# Designing a minibinder against a Duganella ester cyclase

The target is an ester cyclase from an unclassified Duganella.

Target sequence: MQAIDIVKQYASAFNAHNVPAVLELFGSTGTYTDPVAGNALHQADLGGYIHGLLGAFPDLQFELVRLAPAGDNLVVLEWIMHGTNTGPSPSGPASGRTLAMPGVDLITVDGDGIAHLVAYFDRMLYAEQMGLLPQEQAA

Starting binder: GLDEEKVEEVIEELAEKYEASGGKYAAVSPSVRDVLKDPNADYSPEELKEQAKKIIEKVSKYFEGRGLKVKATILKSFRIYIEIAPLDKKIPN

In silico complex, binder last:
């Protein structure tokens, strides 16, 4: 199974909101890092993070923009995360605001599945779209 | 067989995480082998599934007896992804 196929399965499982299926692709040692989650979440901690995200955005979907290998075991996945904030989050109760936030994953794959996934996205854009910036709160 | 002390450790970890969440949600994903008296013995997939079901039964009995919803999934790696949440709370899955 090629690395790009594992990454396609990851995106599909996430878009199905199937948290156990996502965890299967990371195995027991695979790690997830992003600017919000922090460094190297794995197993049930990753599961809890995704659960919270799907709770805040029950309609969450990743649009796949580009998917490309970057060497033998590295895949680049460019995406746009879509969702409506209809559930509570650490930022507060549901806002009803719509998210369309681009990002990129650098995904290292080995024989056991996803070894490391590092996501990069702009937290300021997230805050703007969710109405959390001082200018938007004051208006 | 199951090591009852290790089952209690799974329950304790899950309960501690749940309390830390403010009584909202928690999850753990122990390996079935790590809950057995002899983790390094040879086990068939069927034996591991049987032991996983026993672990789920014990953990579920503990938390459901305390008014919590329990969801458990046996992963192909023979880890058990166990989630708990309040019964009266609607949680998107």
């Amino acid at each position: 199974m090629q690395a790009i196929d594992i990454v396609k399965q990851y995106a599909s499982a996430f878009n199905a909101h199937n948290v156990p299926a996502v965890l299967e692709l990371f195995g027991s040692t695979g790690t997830y890092t992003d600017p919000v989650a922090g460094n190297a979440l794995h197993q049930a901690d990753l599961g809890g993070y995704i659960h919270g995200l799907l709770g805040a955005f029950p309609d969450l979907q990743f649009e796949l923009v580009r998917l490309a290998p970057a060497g033998d075991n590295l895949v680049v996945l460019e995406w746009i995360m879509h969702g409506t904030n209809t559930g509570p989050s650490p930022s507060g109760p549901a806002s009803g605001r719509t998210l369309a936030m681009p990002g990129v994953d650098l995904i290292t794959v080995d024989g056991d599945g996803i070894a490391h996934l590092v996501a990069y996205f702009d937290r300021m854009l997230y805050a703007e779209q969710m109405g959390l910036l001082p200018q938007e709160q004051a208006a | 067989g199951l090591d009852e002390e290790k089952v209690e450790e799974v329950i304790e970890e899950l309960a501690e995480k749940y309390e830390a969440s403010g009584g909202k949600y928690a999850a753990v994903s122990p390996s079935v082998r790590d809950v057995l008296k002899d983790p390094n013995a040879d086990y068939s997939p069927e034996e591991l599934k049987e032991q996983a079901k026993k672990i789920i039964e014990k953990v579920s009995k503990y938390f459901e007896g305390r008014g919590l919803k329990v969801k458990a999934t046996i992963l192909k790696s023979f880890r058990i992804y166990i989630e708990i949440a309040p019964l009266d709370k609607k949680i998107p899955n």

All structures and binding effects here were computed, and none was measured.

## Step 1: S77K and I80L

The binder's loop residue S77 grazed target E24, while I80, on the third strand, had no lasting contact. With both mutations, the design was expected to be a stronger binder and became the working design.

K77 formed a salt bridge with target D112, and neighbouring K76 gained hydrogen bonds to the target backbone at E24 and D112. Lysine's reach and positive charge probably suited this acidic patch, though L80, still without contacts, may have contributed.

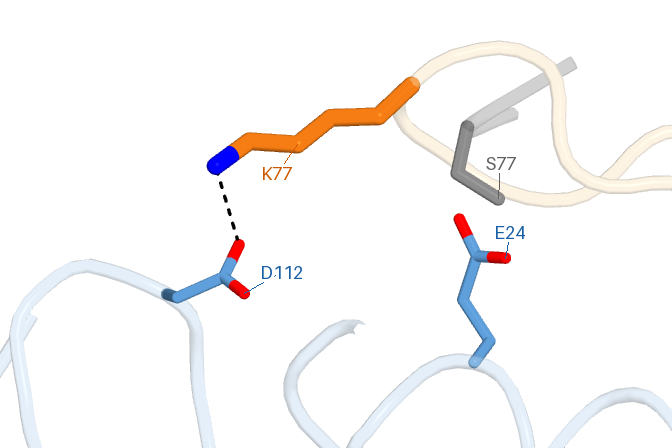
S77K beside E24 and D112, with the old side chain gray, the new one orange and target residues blue. Each close-up shows one of several predicted models, with close polar atoms joined by dashes; some don't hold up in repeat predictions, and the text doesn't count them.

## Step 2: Y25L and L75A

Binder Y25, in a loop, rested against target H51, and L75, on the second strand, against target P20. The variant was expected to be a far weaker binder and was dropped.

It could not be placed reliably on the target. Shrinking both side chains may have removed too much nonpolar contact.

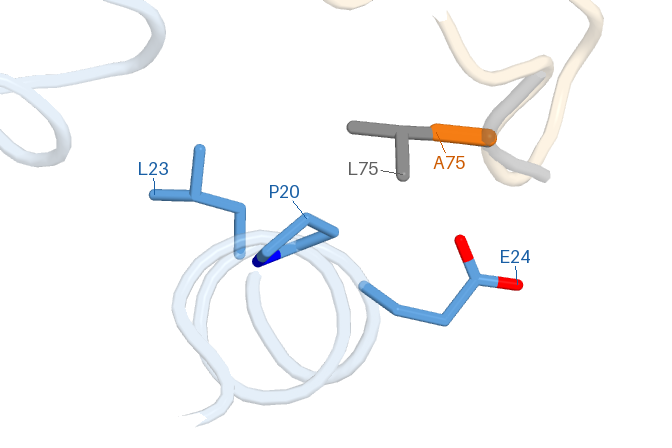
L75A overlaid on the earlier pose, near P20, L23 and E24.

## Step 3: S31V and K54E

Neither S31, in a binder loop, nor K54, on its second helix, touched the target consistently. The pair gave what was expected to be a stronger binder, and both were kept.

The new residues made no lasting contacts either, and binder R79 lost its hold on target L23, F26 and S28. The contacts did not explain the gain.

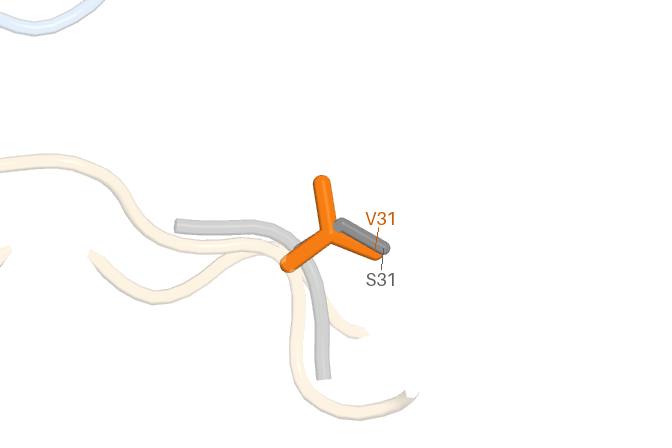
S31V, with no target residue close enough to draw.

## Step 4: Y25S and R79H

Binder Y25 lay against target H51, while R79, on the third strand, packed against and hydrogen-bonded to target Q43. A far weaker binder was expected, so the working design stood.

No dependable pose emerged. Serine lacks tyrosine's broad ring and histidine lacks arginine's reach, and either loss could have mattered.

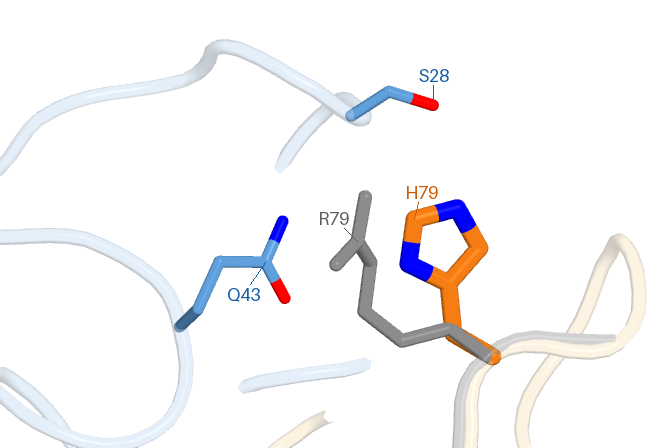
R79H overlaid on the earlier pose, near S28 and Q43.

## Step 5: K76Q and N93H

Binder K76, on the second strand, leaned on target E24 and hydrogen-bonded to the backbone of E24, F26 and D112. The terminal N93 shared a backbone hydrogen bond with target H17. This variant was expected to be a weaker binder and was set aside.

Q76 kept those contacts, and H93 bonded to target N18 instead. Losing a positive charge beside two acidic residues was a plausible cost.

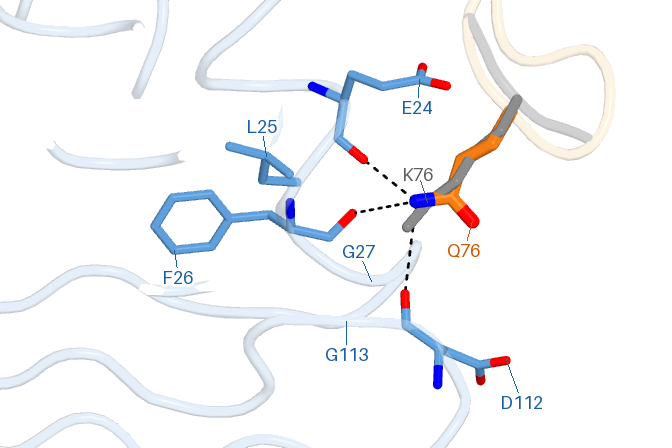
K76Q among target residues including E24, F26 and D112.

## Step 6: V28R and K76H

V28, on the binder's first strand, brushed target A44, and K76 bonded to the backbone of target E24, F26 and D112. Expected to be a much weaker binder, the variant went no further.

R28 gained a salt bridge with target D45, but H76 held only E24. The shorter, mostly neutral histidine probably fitted poorly, although the bulky arginine could also have been responsible.

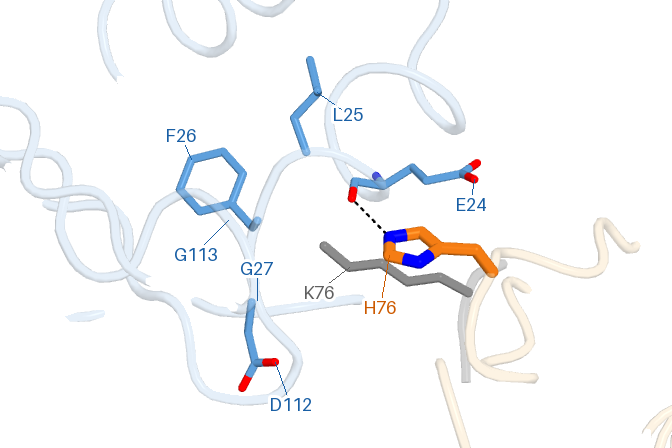
K76H near target residues including E24, F26 and D112.

## Step 7: Y25M and N93V

These mutations replaced the binder's ring against target H51 and its terminal residue bonded to target H17. The result was expected to be a far weaker binder and was discarded.

M25 still touched H51, as binder E83 now did, but V93 lost its contact and binder S29 lost a hydrogen bond to target A44. A flexible methionine may have been a poor substitute for a flat ring.

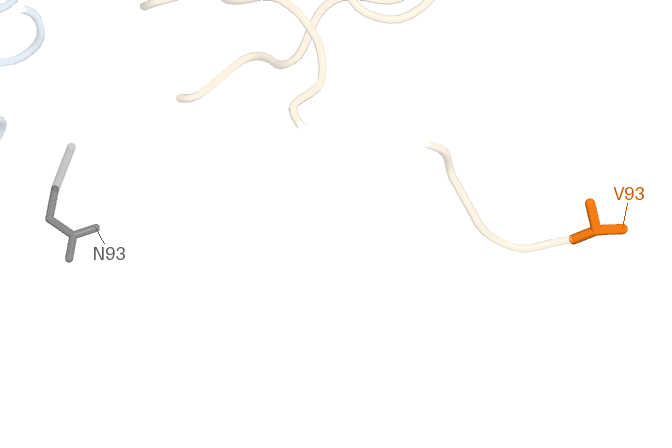
N93V with the old binder overlaid on the new pose and no target residue close enough to draw.

## Step 8: K76Q and P92A

Binder K76 bonded to the target backbone around E24 and D112, while P92, in the tail, sat against target H51 and L54. The working design stayed, as this was expected to be a much weaker binder.

Q76 lost its side-chain hydrogen bonds, and A92 only skimmed target H17, V19 and H51. The drop exceeded step 5's, suggesting that removing the rigid proline added to the cost.

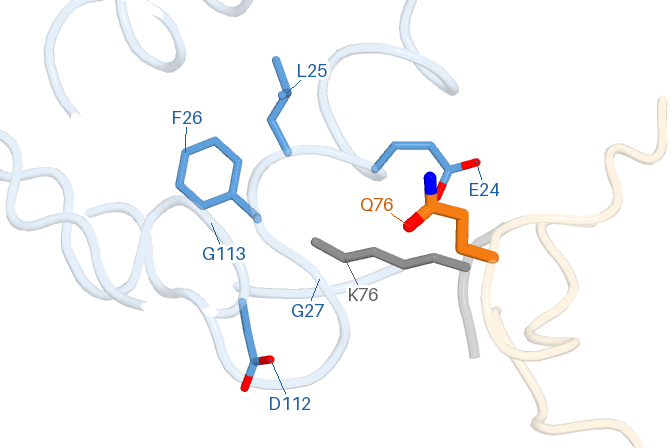
K76Q beside the target stretch from E24 to G27, plus D112 and G113.

## Step 9: Y81L and P92K

Y81, on the binder's third strand, nestled among target V19, P20, L23, A44 and G47, and P92 touched target H51 and L54. The pair was expected to make a far weaker binder and was not kept.

Its placement was uncertain. Leucine probably could not cover the nonpolar patch as tyrosine had, and lysine may have unsettled the tail.

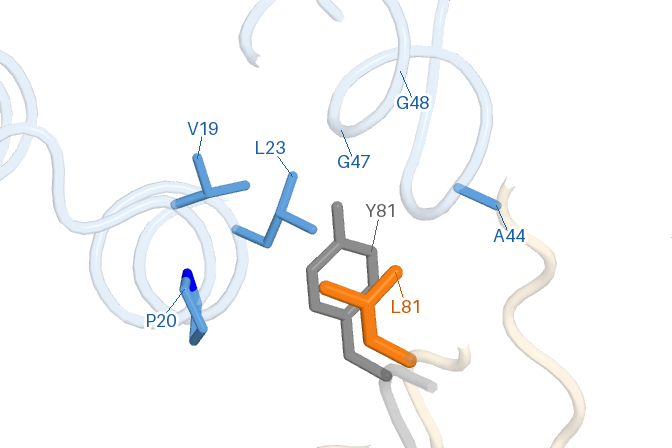
Y81L near V19, P20, L23, A44, G47 and G48.

## Step 10: L75N and P92L

Binder L75 covered target P20, and P92 met target H51 and L54. Here a much weaker binder was expected, and the working design remained.

No convincing pose was found. Polar asparagine was likely a poor partner for the nonpolar ring of P20, though the tail had changed too.

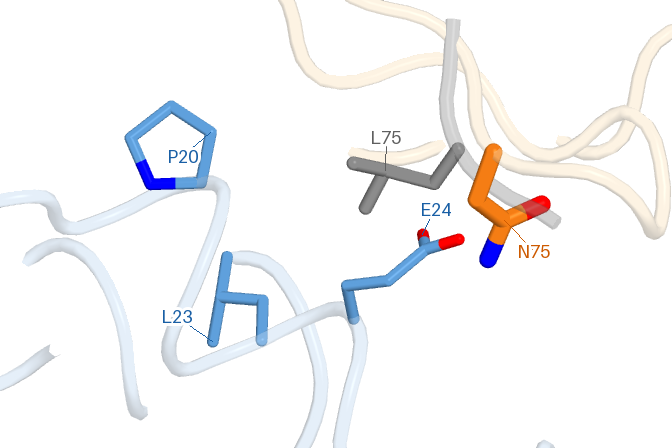
L75N overlaid on the earlier pose, near P20, L23 and E24.

## Step 11: D38N and F78S

Binder D38, in a loop, and F78, on the third strand, had no regular target contacts. The variant was expected to be a weaker binder and was dropped.

Neither replacement engaged the target, and binder S29 stopped packing against target A44. Phenylalanine may have supported the binder's own fold, but the contacts offered little explanation.

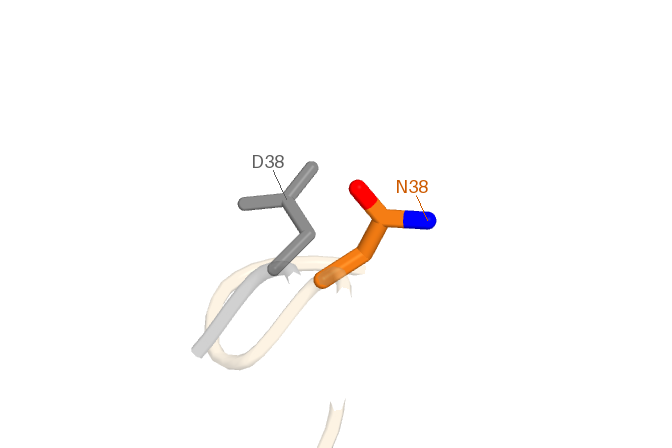
D38N, with no target residue near enough to show.

## Step 12: R79M and P92L

Binder R79 hydrogen-bonded to target Q43, and P92 lay against target H51 and L54. Mutating both gave what was expected to be a weaker binder, which was set aside.

M79 packed against target G27, S28 and Q43, while L92 lost contact. Binder K76 lost two hydrogen bonds and K77 its salt bridge, which probably outweighed the new packing.

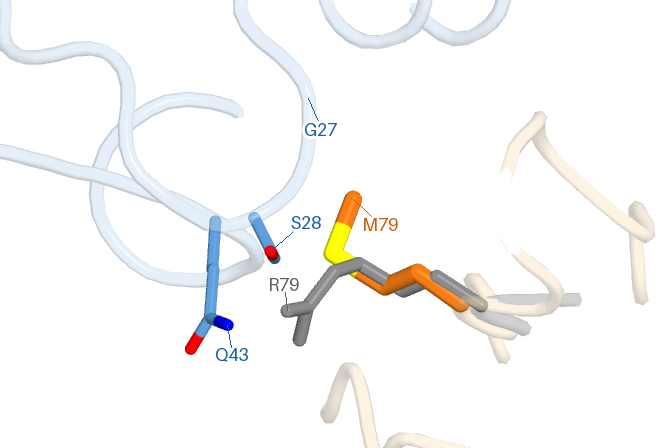
R79M beside G27, S28 and Q43.

## Step 13: K89E and N93M

In the binder's tail, K89 had no lasting contact, and N93 bonded to the backbone of target H17. This design was expected to be a stronger binder and took over as the working design.

E89 grazed target H51, M93 let go of H17, and binder R79 lost its hydrogen bond to target Q43. Binder I91, however, now packed against target H51 and G55, so a better-seated tail may have explained the gain.

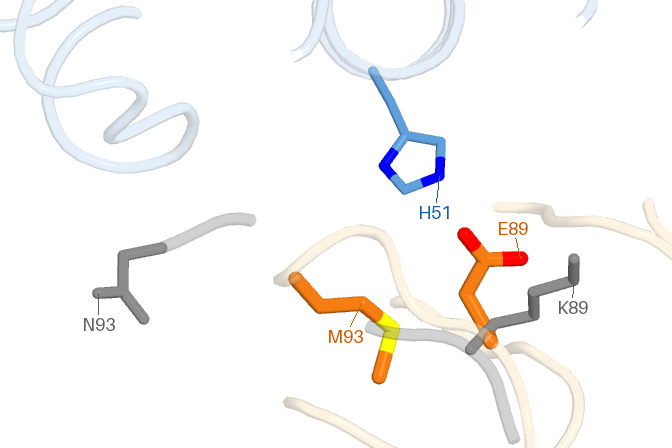
N93M and K89E with target H51, the old binder overlaid on the new pose.

## Step 14: Y25V and R79S

Binder Y25 rested on target H51, while R79 now only brushed target S28 and Q43. The variant, expected to be a far weaker binder, was rejected.

V25 still touched H51 and S79 hydrogen-bonded to S28, but the binder shifted, breaking K17's salt bridge with target D45 and L75's contact with target P20. The smaller side chains may have failed to hold the original position.

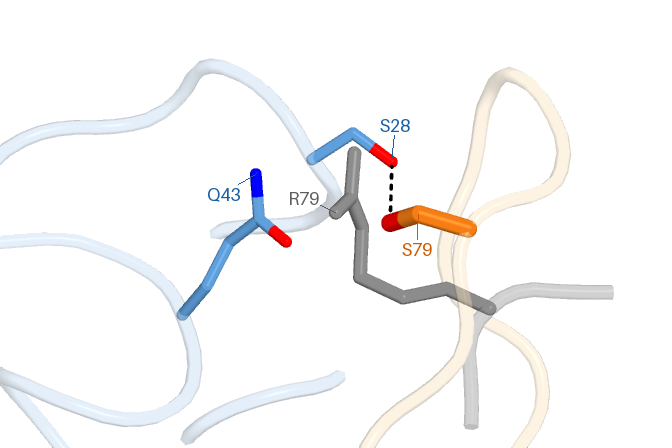
R79S beside S28 and Q43.

## Step 15: A27L and P92A

A27, on the binder's first strand, lightly touched target A44, as P92 did target H51. A much weaker binder was expected, and neither mutation was kept.

The complex had no reliable pose. Leucine may have crowded the space beside A44, or alanine may have loosened the tail.

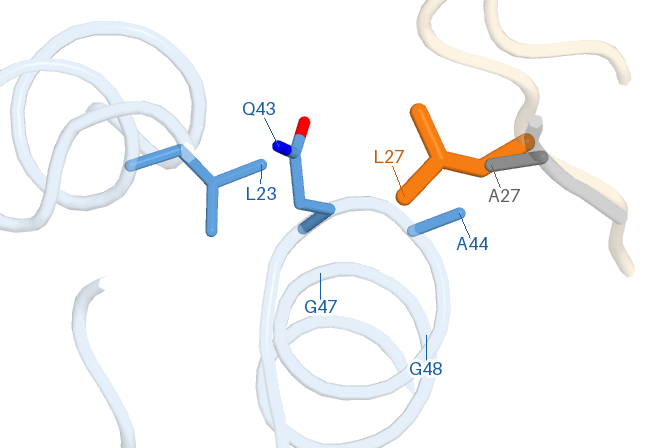
A27L near L23, Q43, A44, G47 and G48.

## Step 16: T73S and K77T

T73, on the binder's second strand, packed against target P20, and K77 paired with target D112. This variant was expected to be a weaker binder, leaving the working design in place.

S73 still touched P20, but T77 only grazed target E24, and binder K76 lost its side-chain hydrogen bonds. This roughly reversed step 1, supporting a role for lysine at 77.

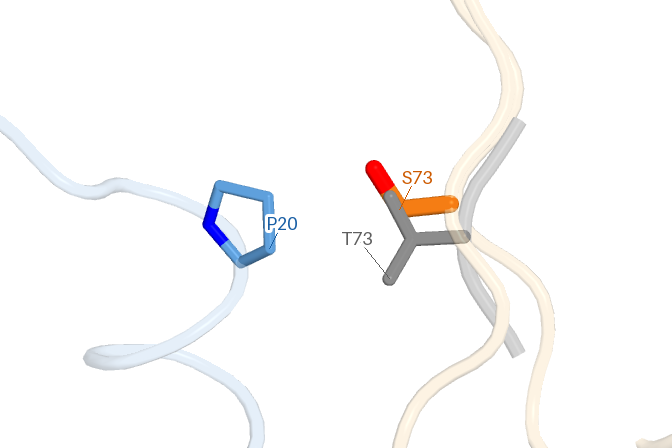
T73S beside P20.

## Step 17: R79H and Y81L

Binder R79 skimmed target S28 and Q43, while Y81 covered the patch around target L23. Together the mutations were expected to yield a far weaker binder and were discarded.

No trustworthy pose emerged. Given its broader contacts, tyrosine was probably the greater loss, though neither mutation was tested alone.

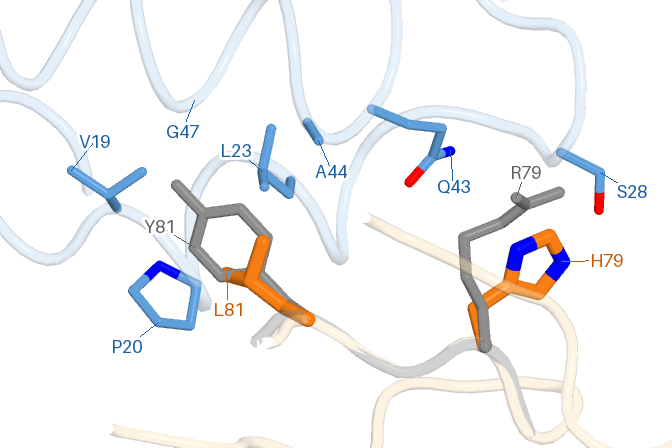
Y81L and R79H overlaid on the earlier pose, near target residues including P20, L23, Q43 and A44.

## What this target wants

The best design came from step 13 and carried S31V, K54E, S77K, I80L, K89E and N93M. It had a confidently predicted interface and was expected to be a far stronger binder than the start.

Final binder: GLDEEKVEEVIEELAEKYEASGGKYAAVSPVVRDVLKDPNADYSPEELKEQAKEIIEKVSKYFEGRGLKVKATILKKFRLYIEIAPLDEKIPM

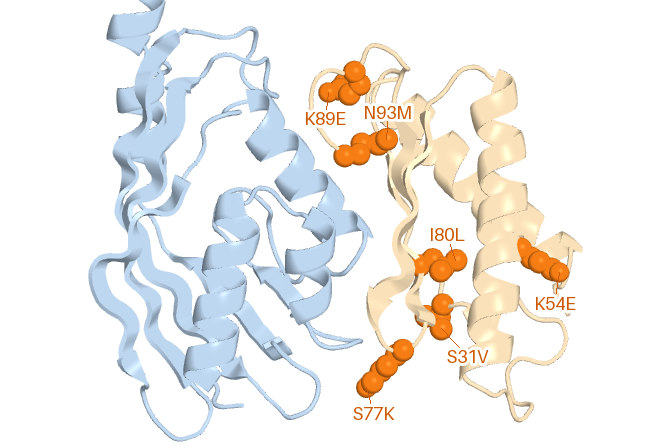
The final complex, with the target pale blue, the binder pale orange and side chains changed from the start as orange spheres.

Mutations always came in pairs, so individual preferences remain inferences. The predictions favored aromatic Y81 on the target's patch of V19, P20, L23, A44 and G47, with L75 and T73 against target P20. Target H51 was best met by the binder's aromatic Y25 and nonpolar I91.

They also favored lysines near the target's acidic residues: K76 bonding to the backbone at E24, F26 and D112, K77 pairing with D112, and K17 with D45. The binder's small, polar S29 supplied a hydrogen bond to the backbone of target A44.

The predictions argued against replacing either tyrosine, making L75 smaller or polar, removing the charge at 76 or 77, or adding bulk at 27 or 28. Every variant that replaced binder F78, R79 or P92 also fared worse, so these were best retained despite having little or no contact in the final design.